Residue changes in a nanobody against a cysteine desulfurase

The target is a cysteine desulfurase from Lactobacillaceae, possibly a single domain of it.

Target sequence: MAFQKLVQVDGDSKSYEINAKIKKYSLLDLGFVKTNNGVYNLERSLDPTSPYNQGIKLKVSVSKDLDGLKMSTVTGNGLRAVNIFKREEDQPLVEQYHYLLNSLIDREVLKVHA

Parent nanobody, numbered sequentially from its first residue: EVQLQASGGGLVQAGGSLRLSCAASRSVSSFYGTGWYRQAPGKQRELVASITAFGRTKYPDSVKGRFAISRDNAENTVYLQMNSLKPEDTAVYYCNTIYGLNREFWGQGTQVTVSS

The two are predicted to dock like this:
Amino acid sequence: MAFQKLVQVDGDSKSYEINAKIKKYSLLDLGFVKTNNGVYNLERSLDPTSPYNQGIKLKVSVSKDLDGLKMSTVTGNGLRAVNIFKREEDQPLVEQYHYLLNSLIDREVLKVHA
Amino acid sequence: EVQLQASGGGLVQAGGSLRLSCAASRSVSSFYGTGWYRQAPGKQRELVASITAFGRTKYPDSVKGRFAISRDNAENTVYLQMNSLKPEDTAVYYCNTIYGLNREFWGQGTQVTVSS
Repeated sequence: MAFQKLVQVDGDSKSYEINAKIKKYSLLDLGFVKTNNGVYNLERSLDPTSPYNQGIKLKVSVSKDLDGLKMSTVTGNGLRAVNIFKREEDQPLVEQYHYLLNSLIDREVLKVHA
Repeated sequence: EVQLQASGGGLVQAGGSLRLSCAASRSVSSFYGTGWYRQAPGKQRELVASITAFGRTKYPDSVKGRFAISRDNAENTVYLQMNSLKPEDTAVYYCNTIYGLNREFWGQGTQVTVSS
């Protein structure tokens, strides 16, 4: 999956982009990990009380120049994308997904595309 | 920082009830998730109840129908109501919360002892 300026997670009705005010220190404070290639990666389970890293996760990547975004909801092992918006029983995952994205928006990492 | 203080443990007869309290230094409605865990001697710590910012709750089968988690936003406190207690519920109980994306916090444990 390539970095994009505008990302819509499969099944989501909203699109997101990197906030122009983004700061590297905010990414590190939020728990992003910088790779040797300079990419910033975040993975968070949508079940915050799981004692193991099982279940569906949100993955977010920000390019080294802070202008490219990857974002997806994936299986616990990270190998396959999952559409959390199609089943009613997945509504709790959608709620936690929005909590995490709102946190990124509050810290001026992302913004909603109008 | 988030500080958590768990209380309300004690000795109770089988079939009895206790209510545990987890007082927080921040608004409990802002937590990504809050859970109660227990650990008996020689066993792994296990989740017994959880509540999200949106009020959704989850329980393992071993306590479902007997335990109820709730929150009181005015008191910044999360409660665990434990009914129909059994000797196997004897453990140290801990509350835990995740605030924001990556901030995990634990309270000190409170002992619950259920006698037959």

All structures and binding effects described here are computed, not measured, and only experiments could confirm them.

Step 1. The first change is T34I, at the end of the nanobody's CDR1. It is expected to reduce affinity sharply, so the parent sequence stays as it is. T34 makes no steady contact with the target, and with I34 the model no longer settles on a dependable placement of the nanobody. The change swaps a small polar side chain for a greasy one, but the contacts don't explain why that should cost so much.

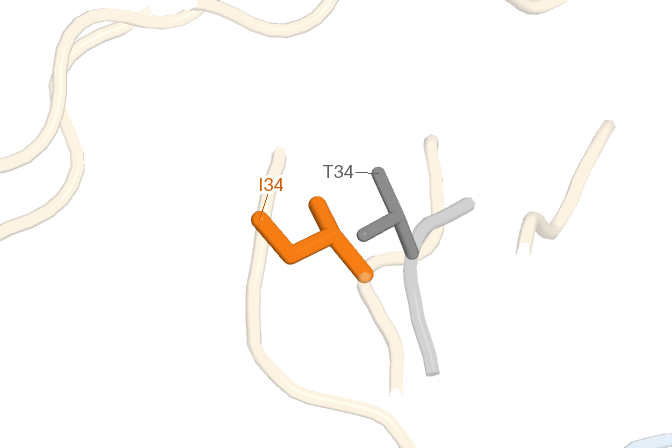
Close-up of T34I, with the old side chain in gray and the new one in orange; no target residue (blue) is near enough to be drawn. Each close-up shows one of several predicted models, with close polar atoms joined by dashes; only those that persist from model to model count as bonds in the text.

Step 2. N102G strips the side chain from a CDR3 residue. A large loss of affinity is predicted, and the parent sequence is kept. N102 sits near the target's D29, L30, G31 and R44 but makes only marginal contact with them. With G102, the predicted complex loses its definition. Glycine is the most flexible residue, so a looser CDR3 may be part of the reason, though the contacts alone don't settle it.

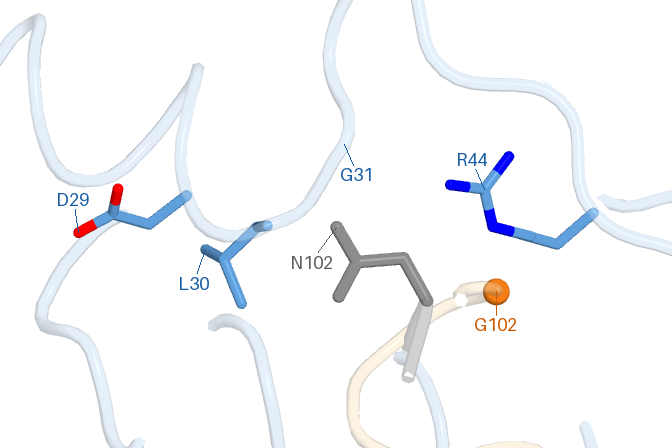
Close-up of N102G beside target residues D29, L30, G31 and R44.

Step 3. In CDR2, R56K exchanges one positively charged side chain for another. Even so, the change is expected to reduce affinity greatly, and R56 remains. In the parent sequence, R56 lies against the target's P92 and E95 and forms a salt bridge with E95. K56 could in principle also pair with that acid, yet the model finds no reliable pose for it. Positive charge alone is probably not enough here; arginine's larger, flatter end group may matter too.

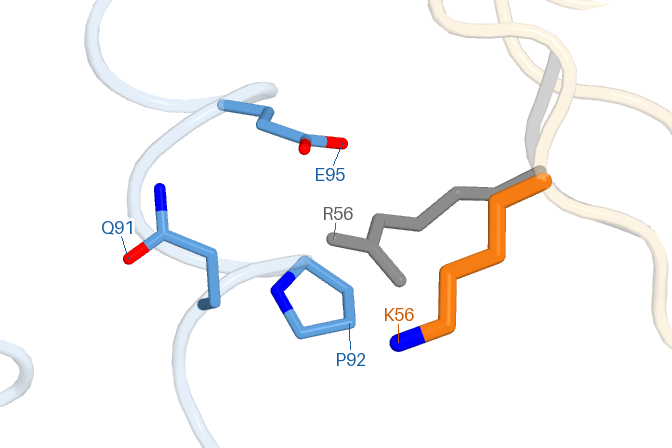
Close-up of R56K, the variant laid onto the earlier design's pose, with target residues Q91, P92 and E95.

Step 4. G33N gives a CDR1 glycine a polar side chain. This one is expected to enhance affinity, and N33 joins the parent sequence. G33 merely came near the target's P48, whereas N33's side chain hydrogen-bonds to the backbone of P48. Nearby, the side chain of the nanobody's Y32 gains a hydrogen bond to the backbone of D47. There are costs: Y37 and L47 lose their contacts with the target's T49, and R56 no longer packs against E95. A polar side chain that can reach exposed backbone is the likely benefit.

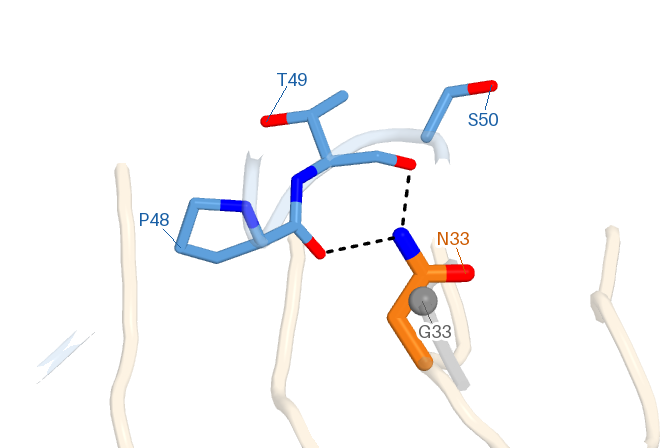
Close-up of G33N beside target residues P48, T49 and S50.

Step 5. A53F puts a large aromatic ring in CDR2 where there was a single methyl group. Predicted affinity falls steeply, and A53 is retained. The alanine rests against the target's Y99. An aromatic partner for that tyrosine sounds attractive, but the model can't place the F53 variant with confidence. The likeliest explanation is size: the ring may not fit while the neighboring residues stay as they are.

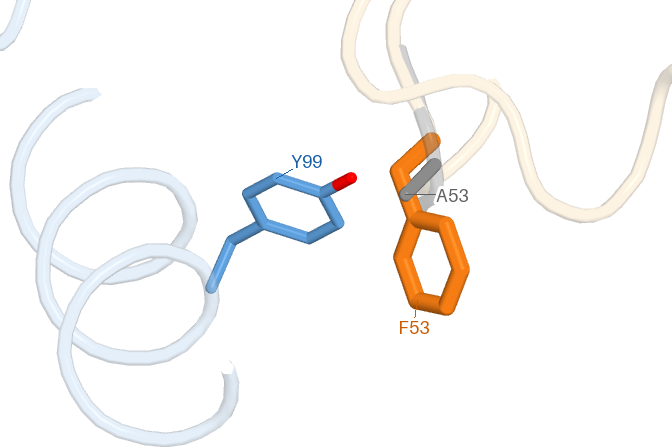
Close-up of A53F beside target residue Y99.

Step 6. F54I, next door in CDR2, replaces an aromatic side chain with a smaller branched one. It is expected to reduce affinity by a wide margin, so F54 stays. The phenylalanine packs against the target's E95 and Y99, and with I54 the modelled interface is no longer dependable. Losing aromatic surface beside Y99 is a plausible cause in this background, where residue 53 is still a small alanine.

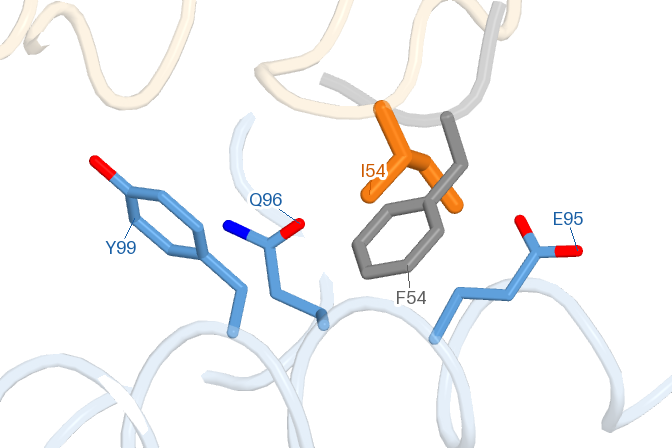
Close-up of F54I beside target residues E95, Q96 and Y99.

Step 7. Y32V trims a central CDR1 tyrosine to a short, nonpolar side chain. The modelled effect is a severe loss of affinity, and the parent sequence keeps Y32. That tyrosine is busy: its side chain hydrogen-bonds to the backbones of the target's S45 and D47 and packs against D47, P48, S50, P51, Q96, Y99 and L100, while its own backbone bonds to Q96 and Y99. Valine can't make the side-chain hydrogen bonds and is too small to cover the same surface, which probably explains why no trustworthy pose remains.

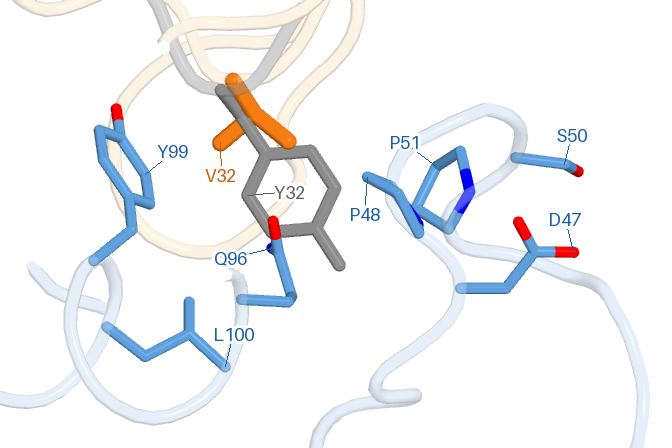
Close-up of Y32V beside target residues D47, P48, S50, P51, Q96, Y99 and L100.

Step 8. S30P introduces a proline into CDR1. It is expected to reduce affinity heavily, and S30 is kept. What S30 offers the target is its backbone, which hydrogen-bonds to Y99. With P30 the placement becomes unreliable. Proline stiffens the chain and has less backbone hydrogen-bonding capacity than other residues, so it is probably a poor choice where the backbone itself does the work.

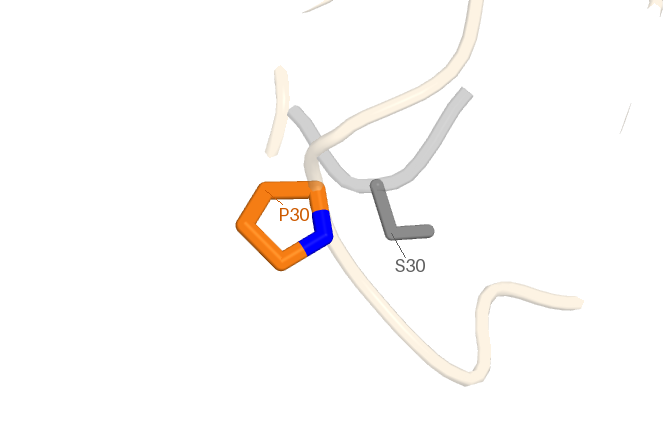
Close-up of S30P; no target residue is near enough to be drawn.

Step 9. Three changes arrive together: Y32R in CDR1, with A53F and K58Y in CDR2. The combination is expected to enhance affinity, and all three enter the parent sequence. R32 keeps a side-chain hydrogen bond to the backbone of the target's S45, adds one to Q96, and still packs on Q96, Y99 and L100. F53 packs on Y99, as A53 did. Y58 covers P48 and T49, where K58 had only grazed T49. The nanobody's R56 again packs on E95, although F54 loses Y99. A53F failed alone in step 5, so its acceptance here seems to depend on its companions; which of the three brings the gain can't be told from this step.

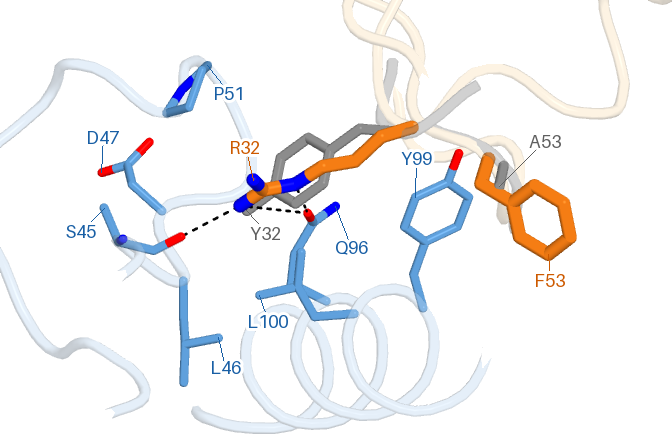
Close-up of Y32R and A53F beside target residues S45, L46, D47, P51, Q96, Y99 and L100.

Step 10. L101H places a polar ring at the tip of CDR3. Affinity is predicted to drop drastically, and L101 stays. The leucine is buried among the target's L30, L100, S103 and L104, and its backbone hydrogen-bonds to R44. H101 makes only faint contact with D29, L30 and R44, and the nanobody's N33 and S50 lose their hydrogen bonds to the backbone of T49. A largely greasy pocket probably has little use for histidine's polarity.

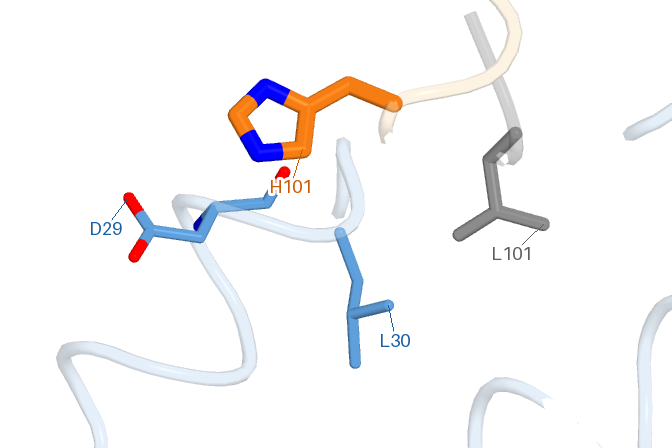
Close-up of L101H, the old binder laid onto the new pose, with target residues D29 and L30.

Step 11. R32W tests a bulky aromatic at the CDR1 position that now holds arginine. It is expected to reduce affinity, though not catastrophically, so R32 remains. W32 still packs on the target's Q96, Y99 and L100, adds L46, and hydrogen-bonds through its backbone to Q96 and Y99. What disappears is the arginine side chain's hydrogen bonding to S45 and Q96. Packing alone, it seems, doesn't fully replace those polar contacts.

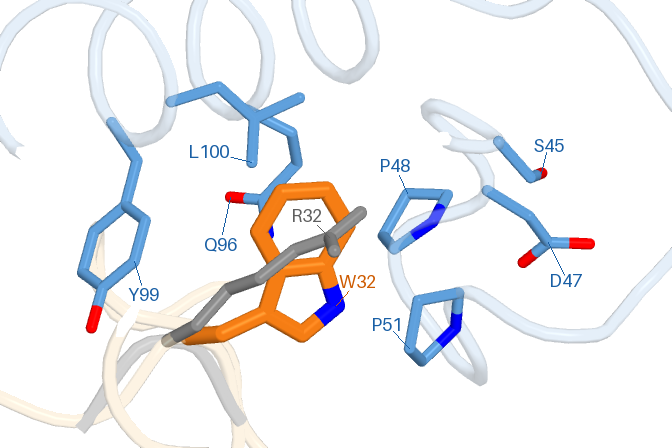
Close-up of R32W beside target residues S45, D47, P48, P51, Q96, Y99 and L100.

Step 12. Y58K restores the original lysine in CDR2 while leaving the other changes in place. Predicted affinity declines, and Y58 is kept. The tyrosine packs on the target's P48 and T49; K58 hardly meets T49. The nanobody's S50 also loses its hydrogen bond to T49, and R56 its packing on E95. This isolates one part of step 9: in this background, Y58 is favored over K58, probably because its ring covers more of the target's surface.

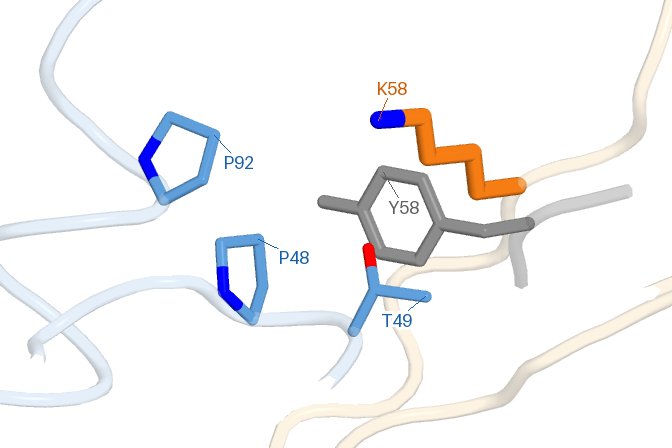
Close-up of Y58K beside target residues P48, T49 and P92.

Step 13. L101Q returns to the CDR3 tip with an uncharged polar side chain. It, too, is expected to reduce affinity profoundly, and the parent sequence is unchanged. L101's packing against the target's L30, L100, S103 and L104 is again what is at stake, and the model offers no dependable pose for Q101. As with H101, the likely problem is a polar group facing a mostly nonpolar pocket.

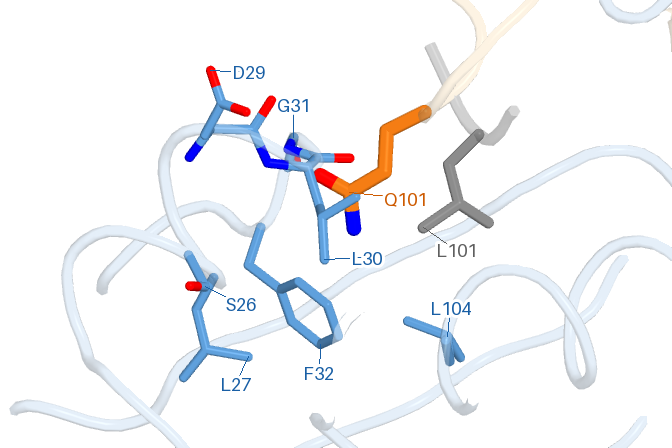
Close-up of L101Q, the variant laid onto the earlier design's pose, with target residues S26, L27, D29, L30, G31, F32 and L104.

Step 14. F54I is tried again, now beside F53 rather than A53, and with R32 and Y58 also present. This time it is expected to enhance affinity, and I54 becomes part of the parent sequence. F54 had already lost its contact with the target's Y99 and packed only on E95; I54 keeps that E95 contact, and the nanobody's F53 now reaches E95 as well. With F53 on Y99, an aromatic ring at position 54 may simply be less needed.

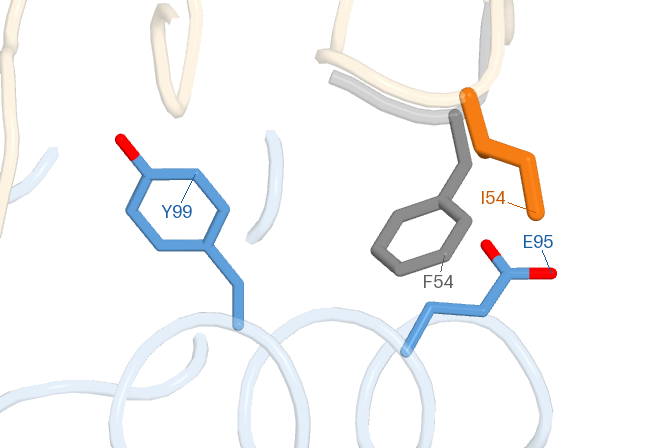
Close-up of F54I beside target residues E95 and Y99.

Step 15. R32D in CDR1 is combined with G100A and E104S in CDR3. Together they are expected to reduce affinity very strongly, and none is adopted. R32 hydrogen-bonds to S45 and Q96 of the target, G100 bonds to Y99 through its backbone, and E104 both hydrogen-bonds to and packs on Y52. The triple variant has no reliable pose. Aspartate is shorter than arginine and of opposite charge, and serine is smaller than glutamate, but the share of each change in the loss is unknown.

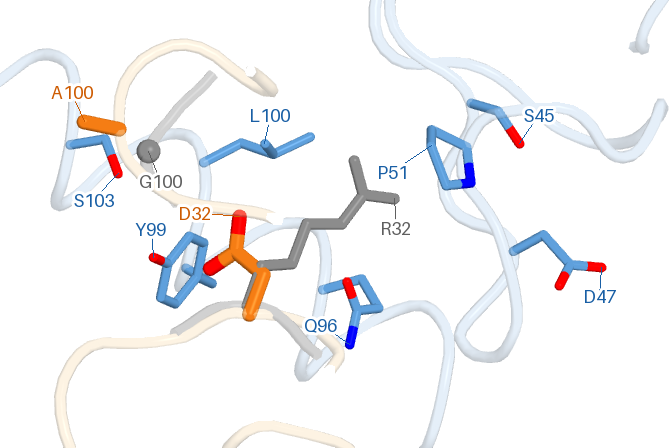
Close-up of R32D and G100A, the variant laid onto the earlier design's pose, with target residues S45, D47, P51, Q96, Y99, L100 and S103.

Step 16. N33F, R56Q and L101Y change one residue in each CDR. The set is predicted to weaken binding dramatically, so N33, R56 and L101 all stay. At stake are N33's hydrogen bond to the backbone of the target's T49, R56's salt bridge with E95, and L101's packing among L30, L42, L100, S103 and L104. The model can't place the variant securely. Glutamine carries no charge to pair with E95, which may contribute, but the three effects can't be separated.

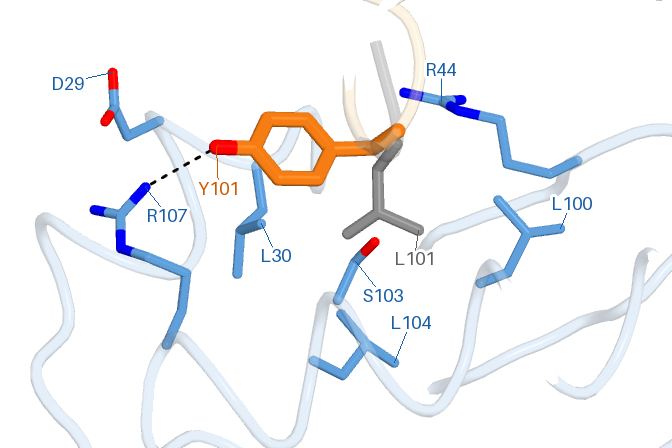
Close-up of L101Y beside target residues D29, L30, R44, L100, S103, L104 and R107.

Step 17. F53I removes the aromatic ring from CDR2 position 53. It is expected to reduce affinity markedly, and F53 is retained. F53 packs on both E95 and Y99 of the target; I53 still touches Y99 but gives up E95. The smaller, non-aromatic side chain probably covers too little here, although one lost contact seems a modest explanation for so large a predicted drop.

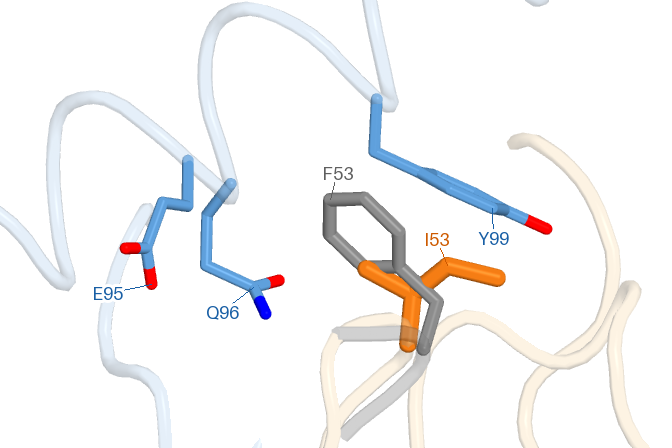
Close-up of F53I beside target residues E95, Q96 and Y99.

The best design is therefore the one reached in step 14, which carries Y32R, G33N, A53F, F54I and K58Y. Its predicted affinity is far above that of the starting nanobody, and its modelled interface is well defined.

Final nanobody sequence: EVQLQASGGGLVQAGGSLRLSCAASRSVSSFRNTGWYRQAPGKQRELVASITFIGRTYYPDSVKGRFAISRDNAENTVYLQMNSLKPEDTAVYYCNTIYGLNREFWGQGTQVTVSS

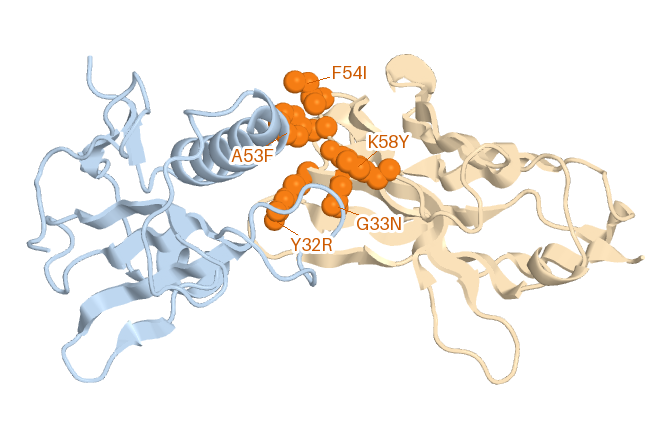
The whole final complex, with the target in pale blue, the binder in pale orange and the side chains that differ from the start as orange spheres.

For this target, the predictions favor a nanobody that fills one greasy pocket and surrounds it with well-placed polar and aromatic contacts. At the CDR3 tip, position 101 calls for leucine against the target's L30, L100 and L104; histidine and glutamine each fail there alone, while tyrosine was tried only in company. Position 56 wants arginine facing E95, and even lysine is a poor substitute.

In CDR1, position 32 favors a long side chain that can both hydrogen-bond and pack around S45, Q96, Y99 and L100. Valine does badly and tryptophan falls short of arginine, but arginine's advantage over the original tyrosine was never isolated. Asparagine at 33 suits the exposed backbone around P48 and T49, and S30, which works through its backbone, should not become proline.

The CDR2 positions need to be read together. Phenylalanine at 53 is favored over isoleucine once R32 and Y58 are present, yet it fails in the earlier background. Isoleucine at 54 helps only in the later one. Tyrosine at 58 is preferred to lysine for covering P48 and T49. Finally, T34 and N102 are best left alone despite their weak direct contacts, a reminder that a residue can matter for reasons the interface doesn't show.